Our target was a Nudix hydrolase domain-containing protein from Corynebacterium, possibly just one domain of it. The site we'll be looking at centred on a strand and the polar loop that follows it, with hydrophobic patches and acidic side chains on either side.

Here is the target sequence: MSENPTSPSSTADISEIVAIVLRDTHGRVLVIRATSTPEFVLPFGSIDTTIDPARAAQLIAHEAVRAVIDMSKLRRLATYVSSAANGAPETIHAHVYVYEEEISVAHPDKEIAELAWVDPAAPDVEIAPLLKERVFPAL

And here is the antibody Fv we started from: VH: EVKLVESGGGLVKPGGSLKLSCTASGITVRFNIISWVRQIPEKRLEWVASIRSLLSTNYPDSVKGRFTISRDNVRNILYLQMSSLRSEDTALYYCARLPKRGYWGQGTLVTVSS VL: DIVMTQAAFSNPVTLGTSASISCRSTKSLLNEYGIIALYWYLQKPGQSPQLLIYQVSNRASGVPDRFSSSGSGTDFTLRISRVEAEDVGVYYCAQNLNGLWTFGGGTKLEIK

Co-folded model of the target and the binder:
């Protein structure tokens, strides 16, 4: 017998992710797409609550695109709250960081089908709504 | 509601291989850190693998090089590929989201015996 | 590896009284961000483990307030006030200081 029934009205299932804005010398933003989805997103990853989100952003940059970044040049942009795609009941808390230095090289991890550098004012690929509507305008 | 369901356990000879599956619903495996934890009957729990959103993986020394965790984001399934199995790998294998808001499946039994 | 040590059995308790379960680690579980990576799980008979307490003092959603936990450094205690019959099971402490989980051997709570 479970002693811990979840109250559906007061307890949302929360997934914590960290995402990072990386720019090239033309001010374009690096976005990535997995094989299974048409939308481009920022490089991101799940975090353990025992790791500093800024440190996680550094790790994600390296894991996703092999970018080596200087922690002193990271700036926290905001935390965005959204619903998970596909109707899953979980809530996503996305902690977004901006890297304040340009990068010149990105080597996508194997799970990444495609990477693109996009003008945040006029993106030319299909961008996830959170990125298009919330993150890009705040840059 | 979160649901994690393990499958693929069974009897295997020492030195053999087995692939476990963990089917998730109510959470998205890409947005969560999902782990495999095993329990030898009437004994302690032992963590054996974790995978992060971008395929970064962690293992304890006891299984490193023999076990591989992987993920299918489309089907929302995690896998544990086990090879070079030994009798001490006999255990009930759980799929779990750890640590905060943790959730565990019911487990799938792996028996390694000659 | 960080070893987590628990006694295999608690002292038997009478329903309605308090119980305490101790856990000790071989290394401080305080990380560089001030978070103590200590967790308590309950495994009731025939069930999967379930989270009770995270990061020493935070009760997981739906856990009654008669469960509490304290400790620092390497010594930790789970307390259960007014023990009920459904509290029977094995209690595990666990650590995740650096993403490399280890669990204690478990402490079985017994009712007189």
């Amino acid at each position: 017998m479970s002693e811990n029934p979840t109250s559906p009205s007061s307890t949302a299932d929360i997934s914590e992710i960290v995402a990072i804005v990386l720019r090239d010398t033309h001010g374009r933003v690096l976005v990535i797409r997995a094989t299974s989805t048409p939308e481009f997103v920022l490089p991101f990853g799940s975090i353990d609550t025992t790791i500093d989100p800024a440190r996680a952003a550094q790790l994600i940059a390296h894991e996703a695109v092999r970018a080596v970044i200087d922690m002193s040049k990271l700036r926290r942009l905001a935390t965005y709250v959204s619903s998970a795609a596909n109707g899953a009941p979980e809530t996503i808390h996305a902690h977004v960081y901006v890297y304040e230095e340009e990068i010149s090289v990105a080597h996508p991890d194997k799970e990444i089908a495609e990477l693109a550098w996009v003008d945040p004012a006029a993106p030319d690929v299909e961008i996830a709504p959170l990125l298009k509507e919330r993150v890009f305008p705040a840059l | 509601e979160v649901k994690l369901v393990e499958s693929g356990g069974g009897l295997v000879k020492p030195g053999g291989s087995l692939k476990l599956s963990c089917t998730a619903s109510g959470i998205t495996v890409r947005f969560n850190i999902i782990s495999w934890v095993r329990q030898i009957p009437e004994k302690r729990l032992e963590w054996v693998a974790s995978i992060r959103s971008l395929l970064s993986t962690n293992y304890p020394d006891s299984v490193k090089g023999r076990f591989t965790i992987s993920r299918d984001n489309v089907r929302n399934i995690l896998y544990l590929q086990m090879s070079s199995l030994r009798s001490e790998d006999t255990a009930l294998y759980y799929c779990a989201r750890l640590p905060k808001r943790g959730y565990w499946g019911q487990g799938t039994l792996v028996t390694v015996s000659s | 590896d960080i070893v987590m040590t628990q006694a295999a059995f608690s002292n038997p308790v009478t329903l309605g009284t308090s119980a305490s379960i101790s856990c000790r680690s071989t290394k401080s579980l305080l990380n560089e961000y001030g978070i103590i990576a200590l967790y308590w799980y309950l495994q009731k008979p025939g069930q999967s483990p379930q989270l009770l307490i995270y990061q020493v003092s935070n009760r997981a959603s739906g856990v009654p307030d008669r469960f509490s936990s304290s400790g620092s450094g390497t010594d930790f205690t789970l307390r259960i006030s007014r023990v009920e019959a459904e509290d029977v099971g094995v209690y595990y402490c666990a650590q995740n200081l650096n993403g490399l989980w280890t669990f204690g051997g478990g402490t079985k709570l017994e009712i007189k």

Numbering runs sequentially along each chain, and antibody residues are labelled VH or VL. Nothing here was measured at the bench: the structures and the changes in binding were all computed. Each mutant was built on, and compared with, the best design so far, which I'll call the reference.

## Mutant 1: VH Arg101Lys and VL Ile35Val

With these two conservative mutations, predicted affinity was essentially unchanged, so we kept the starting design. VH Arg101 had only grazed the target around Asp13, and lysine made no lasting contact. VL Val35 rested against the target's Thr50, just as isoleucine had.

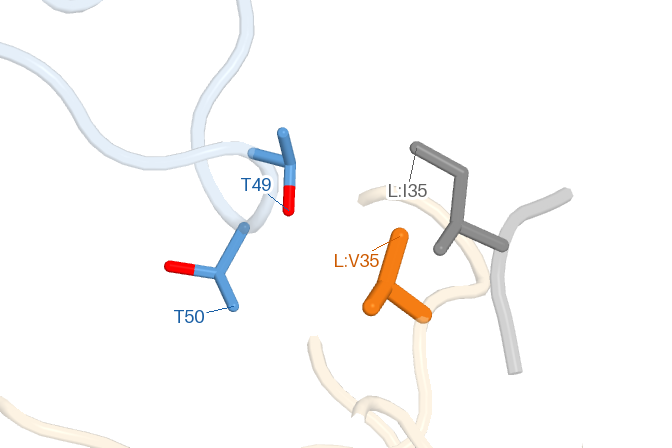
VL Ile35Val beside the target's Thr49 and Thr50, with the old side chain gray, the new one orange and target residues blue. In every panel, a dashed line is a polar contact in that particular model; the discussion ignores those that don't recur across predictions.

## Mutant 2: VH Ile27Leu and VH Ile33Leu

Predicted affinity was lower for this pair, and the antibody could no longer be placed reliably. VH Ile27 had been peripheral, whereas VH Ile33 lay against the target's Ser46, Ile47 and Asp48. Leucine's different branching may have spoiled that fit, though either mutation could have been responsible.

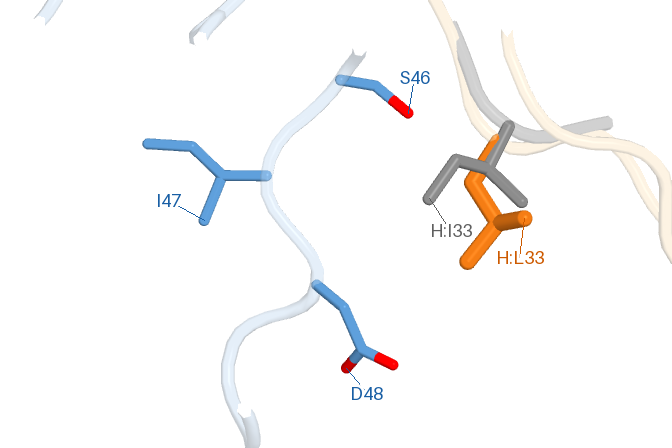
VH Ile33Leu with the target's Ser46, Ile47 and Asp48.

## Mutant 3: VH Gly26Asp and VH Arg52Gly

Together, these gave lower predicted affinity and no trustworthy pose. Glycine could not replace the salt bridge from VH Arg52 to the target's Glu63. Meanwhile, VH Asp26 added negative charge where glycine had brushed the target's Pro89 and Glu90. Both were plausible liabilities.

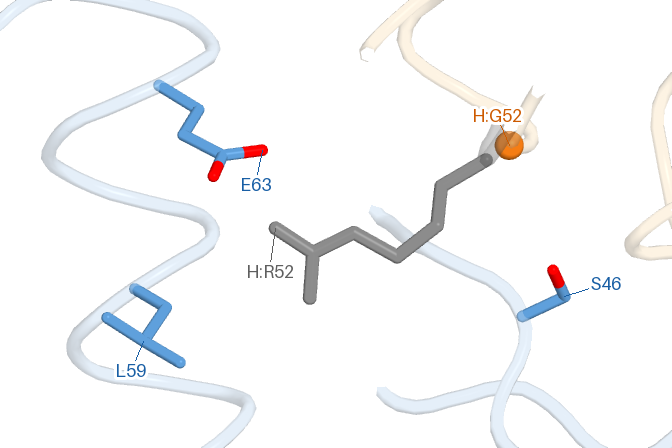
VH Arg52Gly with the target's Ser46, Leu59 and Glu63.

## Mutant 4: VH Arg52Ser

Serine alone at this position left predicted affinity far lower, with the binding pose uncertain. Like glycine, serine is short and uncharged, so I read both results as pointing to the value of reaching the target's Glu63 with a positive charge.

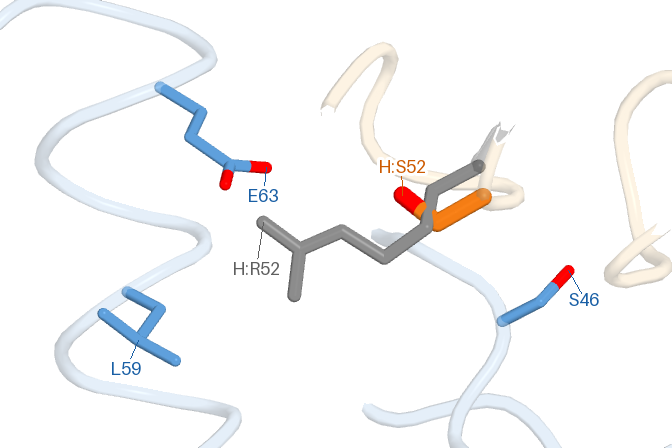
VH Arg52Ser laid onto the reference pose, with the target's Ser46, Leu59 and Glu63.

## Mutant 5: VH Asn32Leu

Predicted affinity was much lower with leucine here, and no convincing complex emerged. VH Asn32 had hydrogen-bonded to the target's Ser15 and Glu90, and through its backbone to Ser46. Leucine is similar in size, but its side chain cannot form hydrogen bonds, which probably left polar partners unsatisfied.

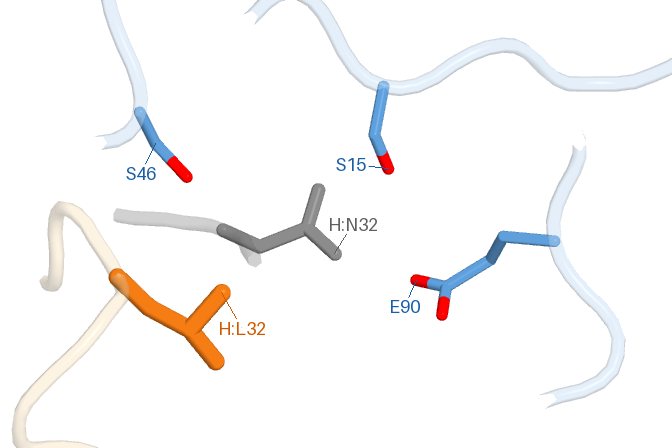
VH Asn32Leu with the target's Ser15, Ser46 and Glu90.

## Mutant 6: VH Asn32His

Histidine, too, gave far lower predicted affinity and an unreliable pose. It can donate and accept hydrogen bonds, so polarity alone was apparently insufficient. The target's Ser15 and Glu90 seemed to call for the particular geometry of asparagine's small amide.

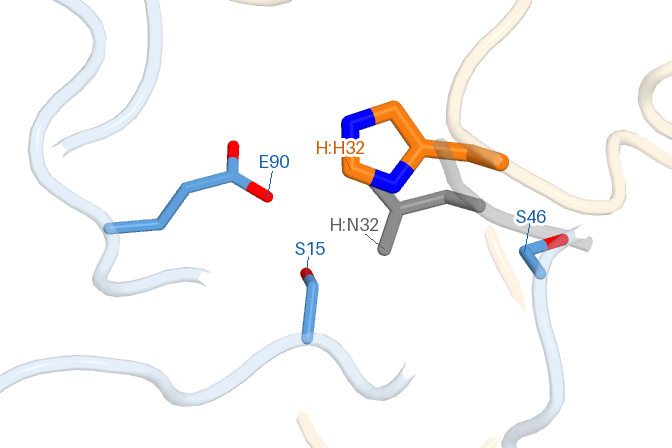
VH Asn32His with the target's Ser15, Ser46 and Glu90.

## Mutant 7: VH Phe31Glu and VH Leu55Asn

For this pair, predicted affinity was far lower, and the pose was again in doubt. VH Phe31 had nestled among the target's Ile17, Phe44 and Ile92, while VH Leu55 leaned on Glu111. Pushing a carboxylate into that hydrophobic patch was the likelier problem, but the two mutations were never separated.

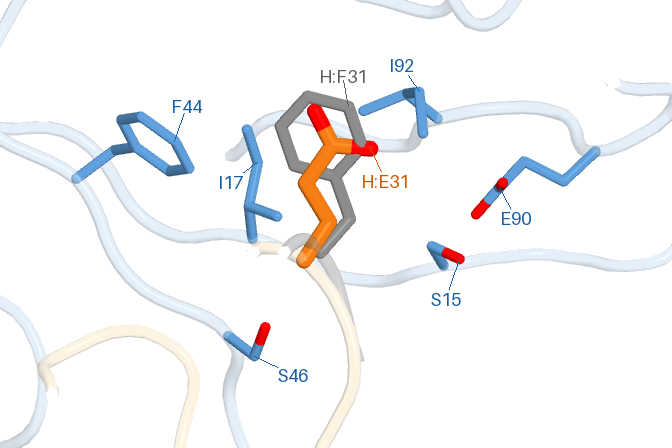
VH Phe31Glu laid onto the reference pose, with the target's Ser15, Ile17, Phe44, Ser46, Glu90 and Ile92.

## Mutant 8: VH Leu54Phe and VH Leu55Tyr

These two aromatic substitutions gave higher predicted affinity and became the new reference. VH Leu54 had touched the target's Phe44 and Ala64. Phenylalanine spread across Ile32, Glu63, Ala64, Asp109, Glu111 and Ile112, and its backbone hydrogen-bonded to Glu111. VH Tyr55 kept leucine's contact with the target's Glu111 and added Lys110. The larger rings presumably covered this surface more fully, and the credit went to the pair.

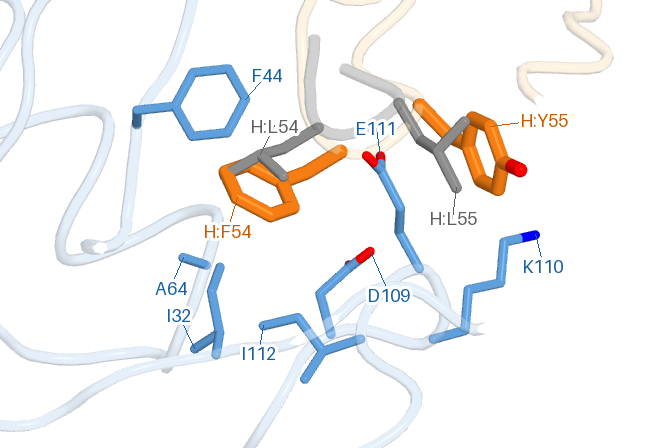
VH Leu54Phe and Leu55Tyr with the target's Ile32, Phe44, Ala64, Asp109, Lys110, Glu111 and Ile112.

## Mutant 9: VH Lys100Tyr

Here the predicted affinity was lower, and we kept the reference. Both lysine and tyrosine lay against the target's Thr49, so the contacts did not explain the difference. Losing a positive charge near an acidic surface was one possibility.

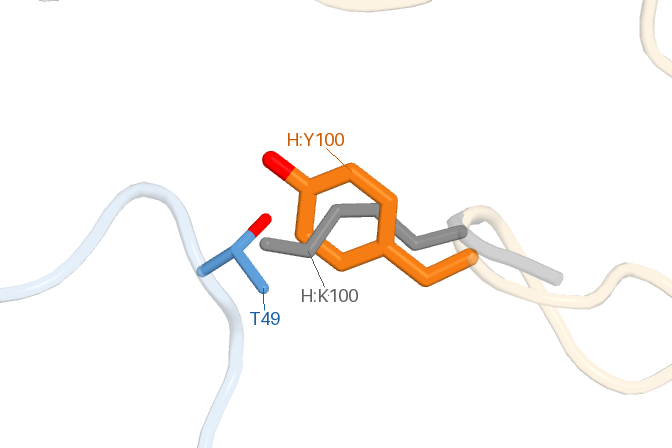
VH Lys100Tyr beside the target's Thr49.

## Mutant 10: VH Arg30Glu

Reversing this charge gave higher predicted affinity, and the mutation was carried forward. That may surprise you, because VH Arg30 had formed a salt bridge with the target's Glu111 and a hydrogen bond to the backbone of Phe44. Glutamate lost both, while staying against Phe44.

But look at the neighbours. VH Phe31 and VH Arg52 gained backbone hydrogen bonds to the target's Ser46, and VH Phe54 drew away from Glu63, Ala64 and Asp109. My inference is that removing the long arginine let the loops settle better along the strand.

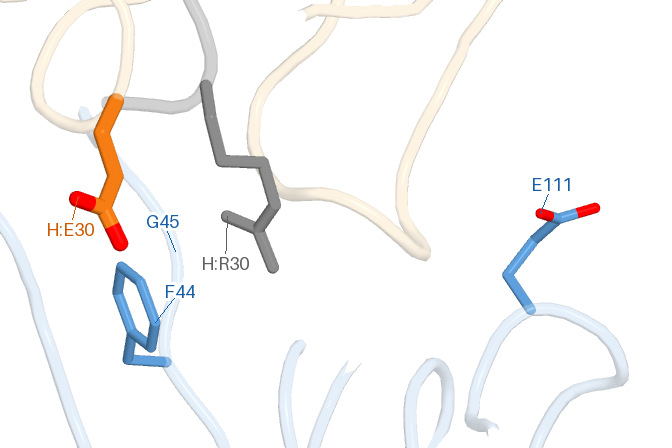
VH Arg30Glu with the target's Phe44, Gly45 and Glu111.

## Mutant 11: VH Tyr55Phe and VL Tyr33Arg

Predicted affinity was higher with these two, making this the reference. By now, VH Tyr55 sat against the target's Ile32, Glu63, Ala64 and Asp109, with a hydrogen bond to the backbone of Phe44. Phenylalanine gave up that bond, kept the packing and also reached Ile60, in keeping with a partly hydrophobic pocket.

VL Tyr33 had rested on the target's Ile51, Asp52 and Arg55. Arginine kept Ile51 and Asp52 and added hydrogen bonds to the backbone of Thr49 and Ile51, as suits a good donor facing loop carbonyls. Elsewhere, VH Tyr103 and VL Asn96 gained hydrogen bonds to the target's Asp13 and Asp48, respectively. Either mutation, or both, could have driven the gain.

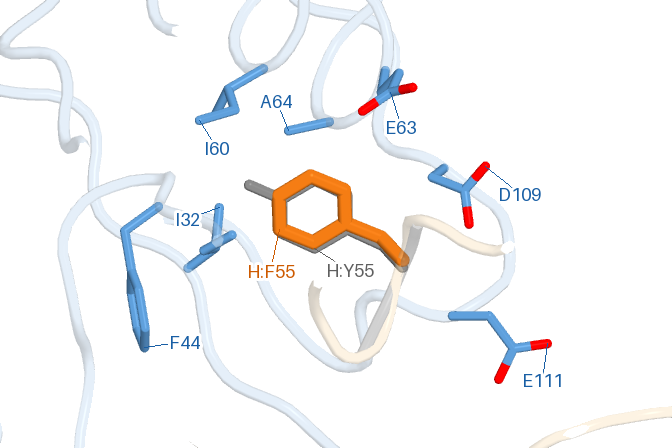
VH Tyr55Phe with the target's Ile32, Phe44, Ile60, Glu63, Ala64, Asp109 and Glu111.

## Mutant 12: VH Asn32Gln and VH Ser53Leu

This combination made predicted affinity far lower, and the pose shifted. VH Gln32 lost asparagine's hydrogen bonds and merely skimmed the target's Ser46 and Glu90. VH Leu53 pressed on the target's Glu111, where serine had sat lightly by Phe44 and Gly45. VH Thr28 also let go of the target's Glu90, and VH Phe31 of Ile17. This fitted a strict need for asparagine, although leucine's bulk may have contributed.

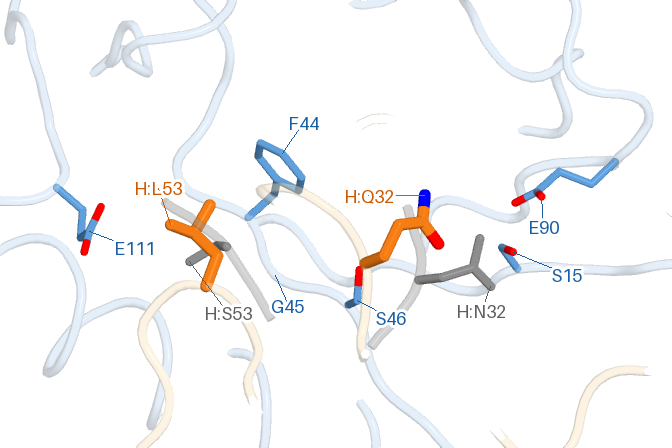
VH Asn32Gln and Ser53Leu with the target's Ser15, Phe44, Gly45, Ser46, Glu90 and Glu111.

## Mutant 13: VH Pro99Ser

Predicted affinity stayed about level, so the reference stood. Neither proline nor serine made a persistent contact with the target. New interactions appeared nearby, including a salt bridge from VH Lys100 to the target's Glu16, but brought no clear benefit.

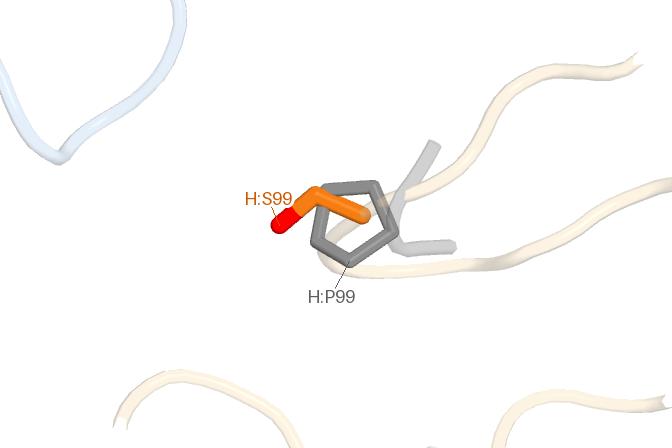
VH Pro99Ser, with no target residue close enough to be drawn.

## Mutant 14: VH Pro99Ser and VL Ala37Val

Pairing that serine with a valine also left predicted affinity about the same, and neither was kept. VL Val37 sat more firmly against the target's Thr50 than alanine had, and VH Ser99 just reached Asp48. Extra contact along this loop apparently counted for little.

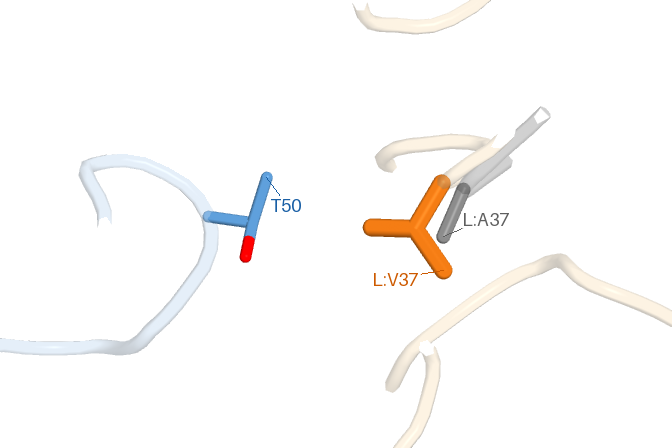
VL Ala37Val beside the target's Thr50.

## Mutant 15: VH Phe54Leu

Going back to leucine made no real difference to predicted affinity, and the reference kept phenylalanine. Leucine lost the target's Ile32 and Arg33 but held Ala34, Glu111 and Ile112. In this background, then, the ring at VH position 54 seemed dispensable.

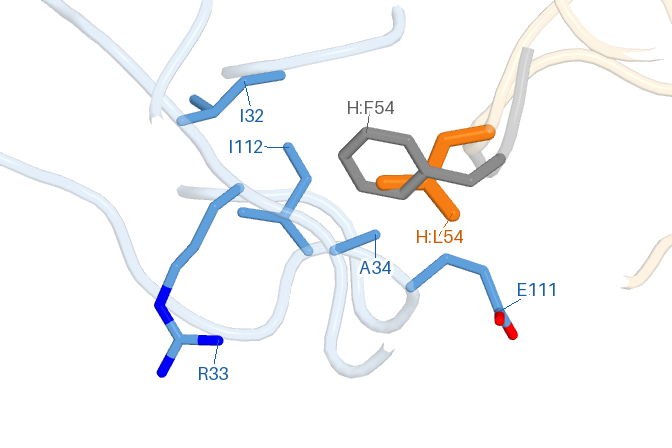
VH Phe54Leu with the target's Ile32, Arg33, Ala34, Glu111 and Ile112.

## What the target asked for

The best design was mutant 11, carrying VH Arg30Glu, Leu54Phe and Leu55Phe, and VL Tyr33Arg. Its interface was confidently modelled, and its predicted affinity was far higher than at the start.

Here is its sequence: VH: EVKLVESGGGLVKPGGSLKLSCTASGITVEFNIISWVRQIPEKRLEWVASIRSFFSTNYPDSVKGRFTISRDNVRNILYLQMSSLRSEDTALYYCARLPKRGYWGQGTLVTVSS VL: DIVMTQAAFSNPVTLGTSASISCRSTKSLLNERGIIALYWYLQKPGQSPQLLIYQVSNRASGVPDRFSSSGSGTDFTLRISRVEAEDVGVYYCAQNLNGLWTFGGGTKLEIK

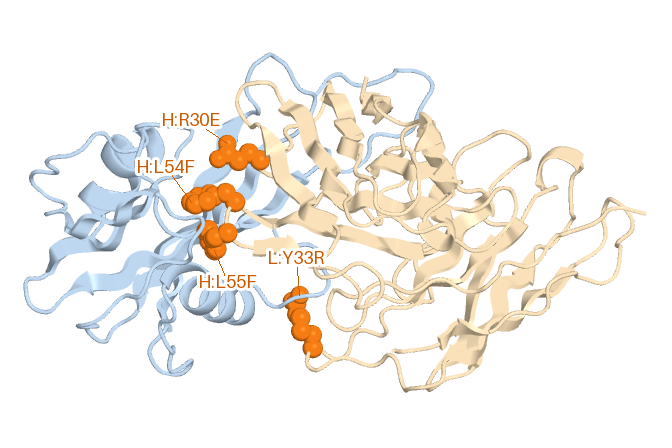
The final complex, with the target pale blue, the antibody pale orange and side chains that differ from the start as orange spheres.

So what did the predictions favor? At the core, they favored VH Asn32 bonding to the target's Ser15 and Glu90, and VH Arg52 pairing with Glu63. VH Phe31 covered the target's Ile17, Phe44 and Ile92, with VH Ile33 alongside Ser46 and Ile47. Glutamate was preferred to arginine at VH position 30, apparently helping backbone bonds form to the target's Ser46.

Around that core, the best design had phenylalanine at VH position 55 facing the target's Ile32, Ile60 and Ala64, a hydrophobic residue at VH position 54, and arginine at VL position 33 bonding to the target's loop backbone. Those choices were made in pairs, so their individual worth was less certain.

The clearest things to avoid were replacing VH Asn32, even with another polar residue, and trading VH Arg52 for a small neutral one. The predictions also argued against tyrosine at VH position 100 and, more tentatively, against a charge at VH position 31, leucine at VH position 33 or bulk at VH position 53.